Antibody variants against a DUF2795 domain-containing protein

The starting design is an antibody Fv set against a largely helical surface of a DUF2795 domain-containing protein from unclassified Halobacteriales. All structures and binding changes described here are a computer model's predictions, not experimental observations.

Target sequence, possibly one domain of the protein: MRINDTYDAFEQTYSYPVDRETVIETMGDRTVESPHGTNETIAEILTRAETETYETSRDLCDVFAGHLSDQYIGRKFYDDRGDNVGTTPNTRT

Starting design: VH: EVQLVQSGAEVKKPGSSVKVSCKASGYNFRGAVDSWVRQAPGQGLEWMGVIFNQLSITNYAQKFQGRVTITADESTSTAYMELSSLRSEDTAVYYCARSPFDSGKALHYWGQGTLVTVSS VL: NFMLTQPHSVSESPGKTVTISCTRSSGSIGDGFVQWYQQRPGSAPTTVIYENNKRPSGVPDRFSGSIDSSSNSASLTISGLKTEDEADYYCQSLDISTESLVFGGGTKLTVL

Predicted structure:
Amino acid sequence: MRINDTYDAFEQTYSYPVDRETVIETMGDRTVESPHGTNETIAEILTRAETETYETSRDLCDVFAGHLSDQYIGRKFYDDRGDNVGTTPNTRT
Amino acid sequence: EVQLVQSGAEVKKPGSSVKVSCKASGYNFRGAVDSWVRQAPGQGLEWMGVIFNQLSITNYAQKFQGRVTITADESTSTAYMELSSLRSEDTAVYYCARSPFDSGKALHYWGQGTLVTVSS
Amino acid sequence: NFMLTQPHSVSESPGKTVTISCTRSSGSIGDGFVQWYQQRPGSAPTTVIYENNKRPSGVPDRFSGSIDSSSNSASLTISGLKTEDEADYYCQSLDISTESLVFGGGTKLTVL
């Protein structure tokens, strides 16, 4: 499913608050279309997050969007590893 | 129907700033990315940067890093591009373009363009 | 980090077929989706092809896109050429490493 369809499904399917277990049981196997690489499931995306309860559909959508891989957002995940490689006190990594 | 309506043409002096607005209707703000592309007279398209509206995450072309700021306001469904320290070579038509953020950065919907003229 | 090279201009007669090339300078053309935009004089661009070969709603099926790994290029093909197709055409791809959009230099299509 496309990401906007996923947002619509999150809003239409649940009464809030809803827990992650319920979302995974009802939608977790659904794949989210990616412009590159392999598609991911809703379960794979949500289980990356520590958040386990969603107070609103907006909260669920924000947790979901915040844990998509680079392929979905089309933004550079600017991580500190490029800047921090070999900067540890005793070794570089 | 999706419509992107940009603010009107501007004439600026070198060293000043310009802020162009892009109001969208008929499209989901949170599921969108807003890109800014410019076109100097008689020239091709040049990408400036993008905002992922939902999380307010930006990425700027290296050429504009430090001079461009892209923002978005959910309450008005409006994106903004501000370019500072204007030079004569910044004279161009500035376009906003909106697309779903899962579209591989394809620019699906385009605004009408805003002419910015930088002259002394 | 790469350039997309297009011919400066192409021309063809109404009813014929034209192909506009878009050659990637480094890396593989297949590393990112290719889009094509049409810009008529005095107008904003519009999307005619996205994701290599997909057409937005309202774009005629005489517009088609393709990728060729052997020439490291994308192509826009317009069959049954009409005078209304006279415009500038830009290819675009994503540089994954920088998440930057890269545009080709543009091609002026003249329909004679």

Numbering runs sequentially along each chain. Antibody residues are marked VH or VL, and unmarked numbered residues belong to the target.

In CDR-H3, VH Phe101 lies in a hydrophobic patch around target Ile3, while VH Asp102 pairs with Arg2. CDR-H1 and CDR-H2 meet Asn4, Tyr7 and the helical stretch from Arg58 to Ala65, and framework VH Glu74 forms a salt bridge with Arg58. The light chain covers the target loops at Pro35–His36 and Gly74–Lys76. Each variant is made from and compared with the template, meaning the best design so far.

1. Q: VL Ile96, in CDR-L3, rests against target His36. What does VL I96L do?

A: Predicted stability is about the same, and the template stays. Leucine also rests on His36, which suggests that this contact accepts either branching pattern in a hydrophobic side chain of this size.

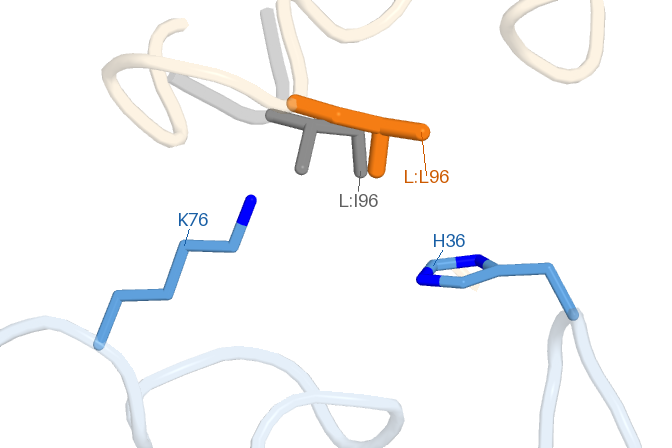
VL I96L is shown near His36 and Lys76, with the old side chain gray, the new one orange and target residues blue. These views use one predicted model apiece and draw its polar contacts as dashes; the text goes by what most predictions agree on, which may be fewer bonds.

2. Q: VH Tyr27, in CDR-H1, hydrogen-bonds to target Asn4. What happens when VH Y27F removes its hydroxyl?

A: The mutation is predicted to destabilize the complex and is set aside. No reliable pose emerges for the variant. Phenylalanine's side chain cannot make that hydrogen bond, so its loss is a plausible cause.

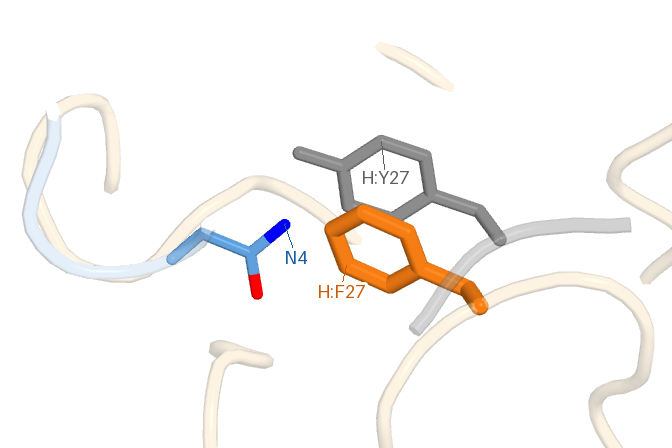
VH Y27F is shown with target Asn4.

3. Q: VH Gln54, in CDR-H2, lies against target Tyr7 and hydrogen-bonds to Tyr7, Asp62 and the Cys61 backbone. How does VH Q54M fare?

A: It is expected to hurt, so glutamine stays. Methionine's placement is uncertain, but it has no amide to donate and accept hydrogen bonds and probably leaves these polar partners unsatisfied.

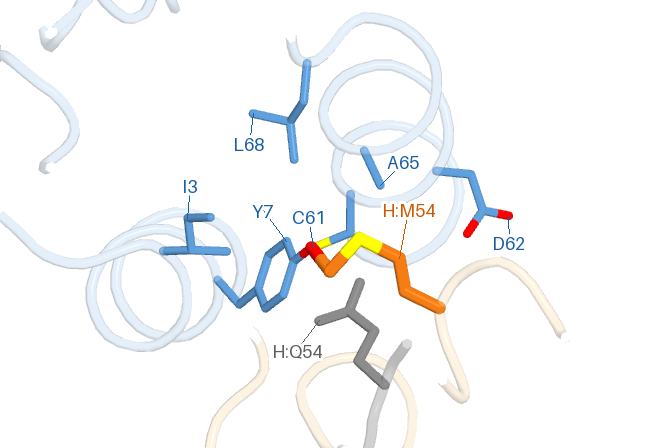
VH Q54M is shown among target residues including Tyr7, Cys61, Asp62 and Ala65.

4. Q: VL Ser97, in CDR-L3, only grazes target Lys76. Does VL S97T matter?

A: It is expected to make little difference and is not carried forward. Threonine is just as loosely in touch with Lys76, so its extra methyl group seems to find little to do.

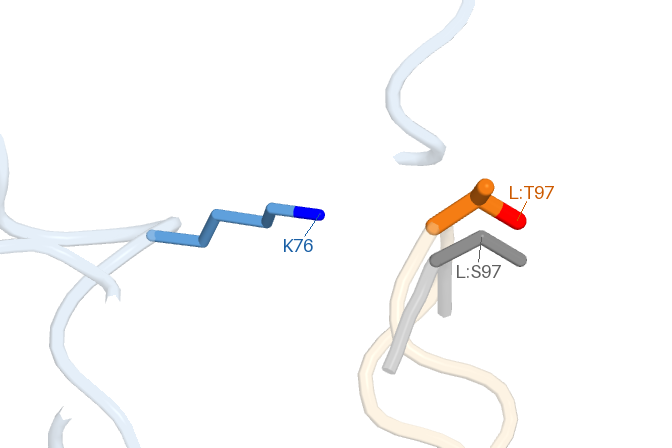
VL S97T is shown with target Lys76.

5. Q: VH Gly31, in CDR-H1, brushes target Asn4 and Tyr7. VH Asp102 sits against Arg2 and Ile3, with a salt bridge to the first and a hydrogen bond to the backbone of the second. What comes of VH G31L/D102Y?

A: The pair is predicted to destabilize the complex and is dropped. The new contacts cannot be assigned with confidence. Removing the carboxylate beside Arg2 may be costly, but the effects of the two mutations cannot be separated.

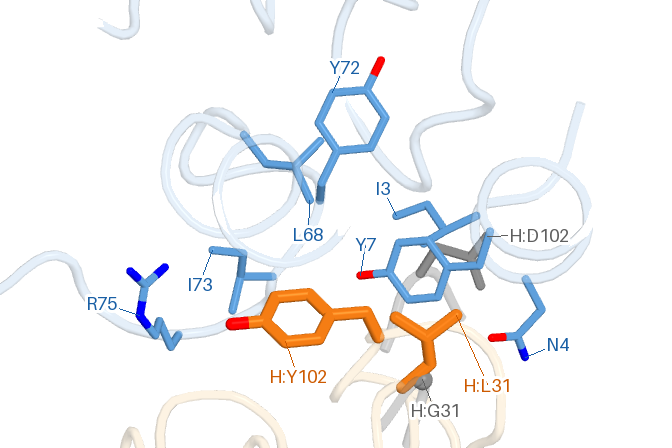
VH G31L/D102Y is laid onto the template's pose, near target residues including Ile3, Asn4 and Tyr7.

6. Q: VH Arg30, in CDR-H1, forms a salt bridge with target Asp62 and lies against Arg58 despite their like charges. What is the effect of VH R30K?

A: Lysine is expected to hurt, and the template is unchanged. There is no dependable pose to inspect. Since both residues are positive, charge alone appears insufficient, and arginine's reach or flat guanidinium group may matter.

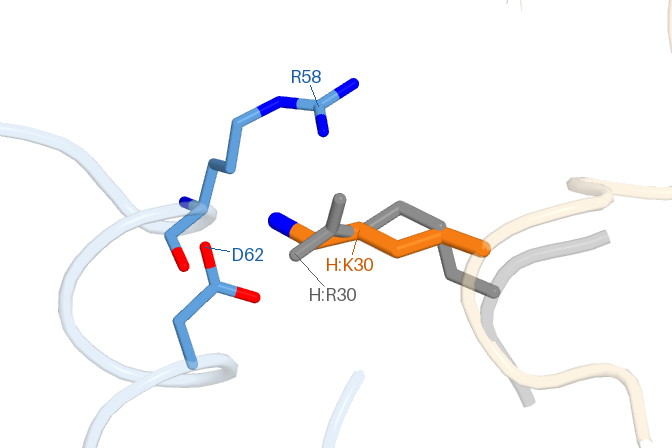
VH R30K is laid onto the template's pose, beside target Arg58 and Asp62.

7. Q: VH Gly31 has no side chain and scarcely reaches target Asn4 and Tyr7. What does VH G31R do?

A: It is predicted to stabilize the complex, and this variant becomes the template. The arginine lies along Tyr7 and forms salt bridges with Asp8 and Glu11, so the gain probably comes from matching an acidic helix face. The pose also shifts: VH Asp102 gains hydrogen bonds to Asn4, VH Tyr27 loses its own, and VL Glu99 no longer rests on Lys76.

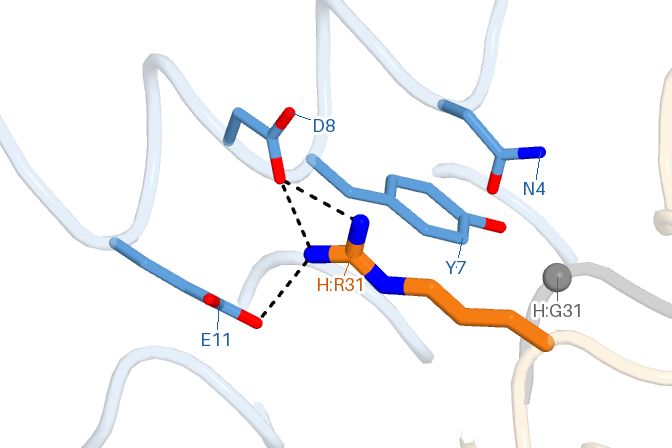
VH G31R is shown with target Asn4, Tyr7, Asp8 and Glu11.

8. Q: In this template, VH Phe101 contacts target Ile3, Leu68 and Ile73. How does VH F101M compare?

A: The mutation is expected to help and is carried forward. Methionine keeps Ile3 and exchanges the other contacts for Tyr7, while VH Arg31 settles against Asn4. A slimmer hydrophobic side chain may fit here more easily than a rigid ring.

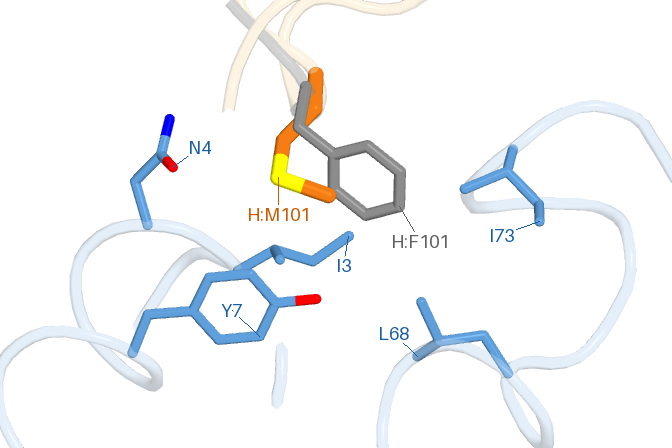
VH F101M is shown with target Ile3, Asn4, Tyr7, Leu68 and Ile73.

9. Q: VH Leu55, in CDR-H2, sits on target Ala65. What follows from VH L55F?

A: Phenylalanine is predicted to destabilize the complex, so leucine remains. The ring touches Asp62, Gly66 and Tyr78 as well as Ala65, and the pose shifts. Further contacts form elsewhere, but others go, including the hydrogen bond from VH Gln54 to the Cys61 backbone. The added bulk probably pushes the binder out of a better fit.

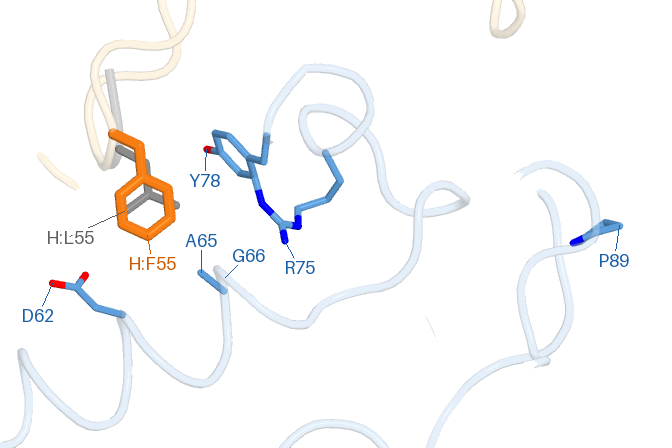
VH L55F is shown among target residues including Asp62, Ala65, Gly66 and Tyr78.

10. Q: VH Met101 contacts target Ile3 and Tyr7, and VL Phe33, in CDR-L1, lies against Pro35. What does VH M101V/VL F33Y do?

A: Together the mutations are expected to help, and both enter the template. Valine retains only Ile3. Tyrosine keeps Pro35 and adds a hydrogen bond to Arg2, while VL Leu94 loses touch with His36. The new bond could explain the gain, as could a more compact fit at Ile3, but neither mutation is tested alone.

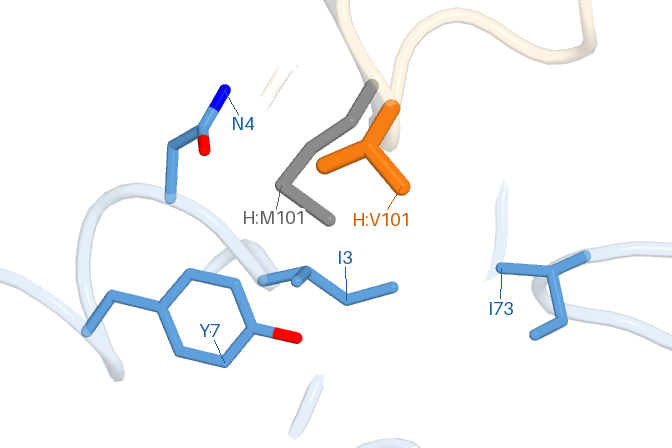
VH M101V is shown with target Ile3, Asn4, Tyr7 and Ile73.

11. Q: VH Gln54 hydrogen-bonds to target Tyr7, Asp62 and the Cys61 backbone. What happens with VH Q54I?

A: It is predicted to destabilize the complex greatly and is rejected. Isoleucine touches Cys61 and Ala65 but makes none of those bonds, and new backbone hydrogen bonds elsewhere do not make up the difference. Taken with the methionine variant, this suggests that the site needs polar groups.

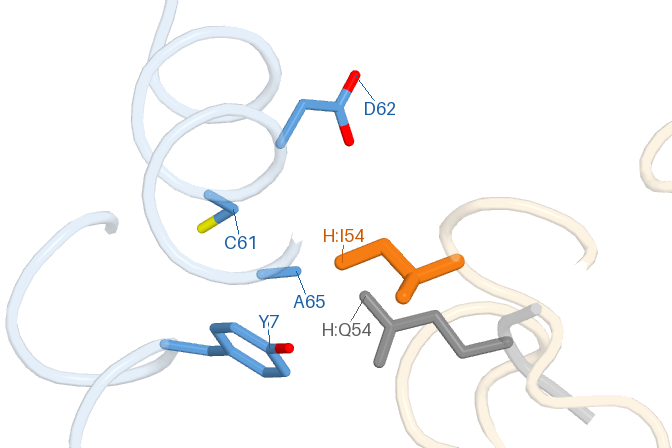
VH Q54I is shown with target Tyr7, Cys61, Asp62 and Ala65.

12. Q: VH Arg30 still pairs with target Asp62 and lies against Arg58. How does VH R30K fare on the present template?

A: Here it is expected to hurt badly, and arginine stays. Lysine keeps the same partners, so its own contacts do not explain the result. The cost may be indirect: VH Gln54 loses its packing against Tyr7 and its bond to the Cys61 backbone, although VH Tyr27 regains its bond to Asn4.

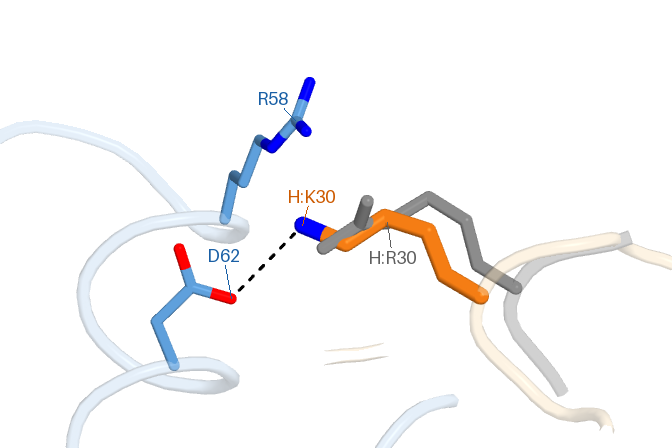
VH R30K is shown with target Arg58 and Asp62.

13. Q: VH Arg31 touches target Asn4 and Tyr7 and pairs with Asp8 and Glu11. VH Gly104, in CDR-H3, just skims Pro35. What is the result of VH R31Y/G104W?

A: A large destabilization is predicted, and neither mutation is kept. Tyrosine holds on to Tyr7 but loses the salt bridges, and tryptophan reaches Ile73. The pose shifts, drawing VL Tyr33 off Pro35. Lost charge pairing and added bulk may both contribute.

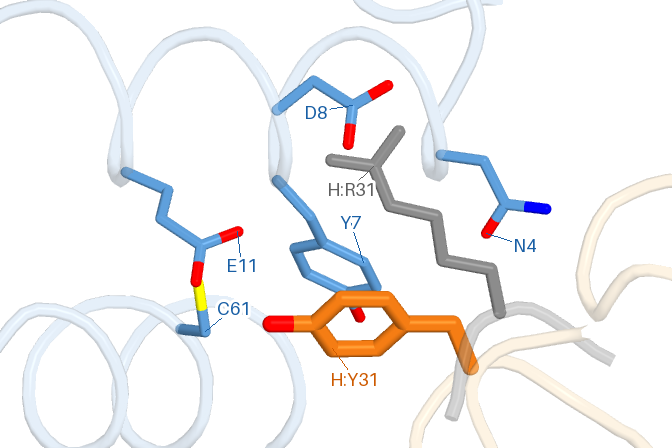
VH R31Y is shown with target Asn4, Tyr7, Asp8, Glu11 and Cys61.

14. Q: VH Arg30 has an opposite charge nearby in target Asp62 and a like charge in Arg58. What does the uncharged side chain of VH R30L do?

A: It is expected to hurt, so the template stands. Leucine still touches Arg58, but the Asp62 salt bridge is gone and VH Arg31 slips off Asn4. Relief from repulsion apparently does not offset this. Because lysine keeps the bridge yet fares worse, arginine's shape probably counts too.

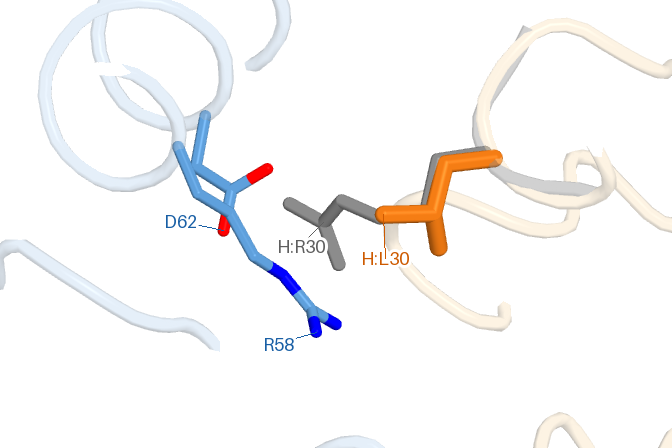
VH R30L is shown with target Arg58 and Asp62.

15. Q: VH Asp102 nestles against target Arg2, Ile3 and Asn4, hydrogen-bonding to the Asn4 side chain and the backbone of Ile3 and Asn4. VH Gly104 hardly meets Pro35. What does VH D102I/G104F do?

A: The pair is predicted to destabilize the complex severely and is discarded. No trustworthy pose is available. Isoleucine cannot accept hydrogen bonds as the carboxylate does, and phenylalanine may crowd the loop, but their shares of the loss are unknown.

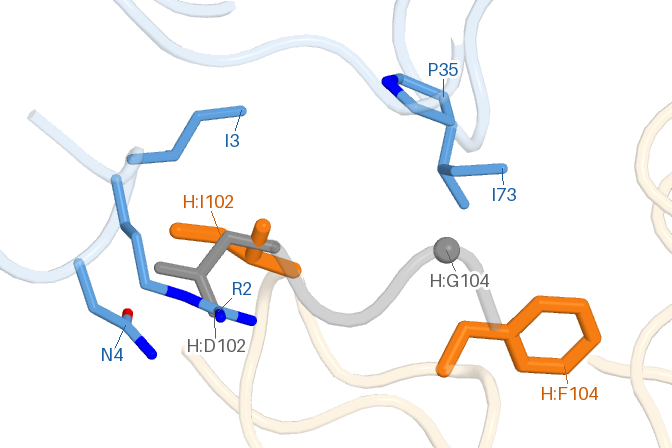
VH D102I/G104F is laid onto the template's pose, with target Arg2, Ile3, Asn4, Pro35 and Ile73.

16. Q: VH Arg30 engages target Arg58 and Asp62, while VH Ser103, in CDR-H3, has no consistent target partner. How does VH R30S/S103Y compare?

A: It is expected to hurt a great deal and is not adopted. The tyrosine contacts Arg2, Pro35 and Ile73 and hydrogen-bonds to Glu33. The new serine touches Arg58 but has no salt bridge to Asp62. In the shifted pose, VH Asp102 loses its bond to the Asn4 side chain and VL Tyr33 leaves Pro35. These losses probably outweigh the added contacts, though either mutation could be responsible.

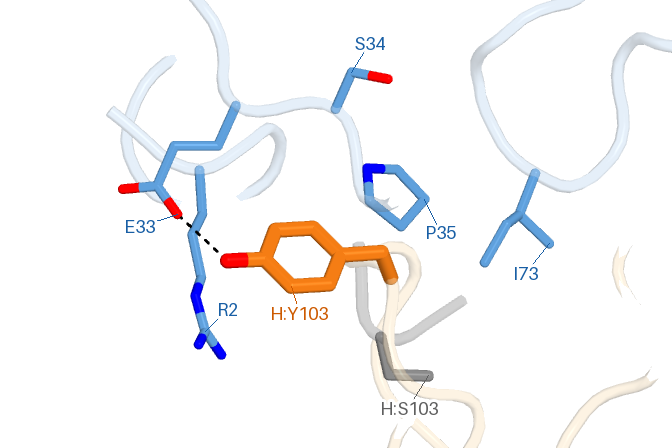
VH S103Y is shown with target Arg2, Glu33, Ser34, Pro35 and Ile73.

The best design overall is variant 10, which differs from the start by VH G31R/VH F101V/VL F33Y. It is predicted to form a far more stable complex than the starting design, and its interface is modelled with confidence.

Final design: VH: EVQLVQSGAEVKKPGSSVKVSCKASGYNFRRAVDSWVRQAPGQGLEWMGVIFNQLSITNYAQKFQGRVTITADESTSTAYMELSSLRSEDTAVYYCARSPVDSGKALHYWGQGTLVTVSS VL: NFMLTQPHSVSESPGKTVTISCTRSSGSIGDGYVQWYQQRPGSAPTTVIYENNKRPSGVPDRFSGSIDSSSNSASLTISGLKTEDEADYYCQSLDISTESLVFGGGTKLTVL

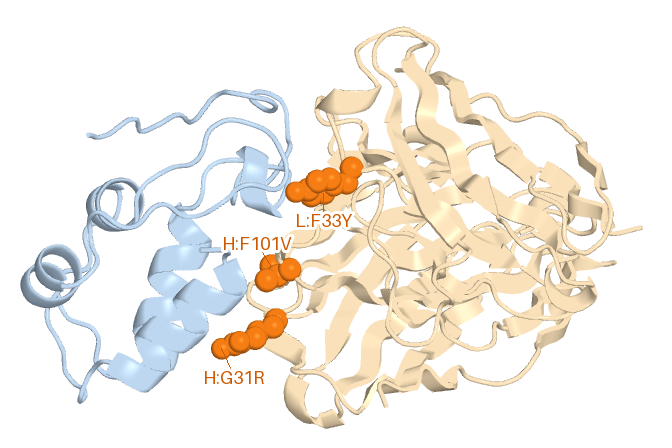
The whole final complex is shown with the target pale blue, the binder pale orange and the side chains changed by VH G31R/VH F101V/VL F33Y as orange spheres.

For this target, the predictions favor charged and polar anchors: arginine at VH 31 for Asp8 and Glu11, arginine at VH 30 for Asp62, and glutamine at VH 54 for Tyr7, Asp62 and the Cys61 backbone. They also favor keeping aspartate at VH 102 against Ile3 and Asn4, although it is only replaced in paired mutations.

Around these anchors, they prefer modest hydrophobic side chains, with leucine at VH 55 on Ala65 and methionine or valine at VH 101 on Ile3. The best combination joins that valine with tyrosine at VL 33, which reaches both Pro35 and Arg2. VL 96 and VL 97 tolerate the conservative swaps tried.

The predictions argue against hydrophobic replacements for the anchors, lysine at VH 30 and phenylalanine at VH 55. With less certainty, they also disfavor large rings at VH 103 or VH 104. Extra contact is not expected to help when it disturbs the existing hydrogen bonds and salt bridges.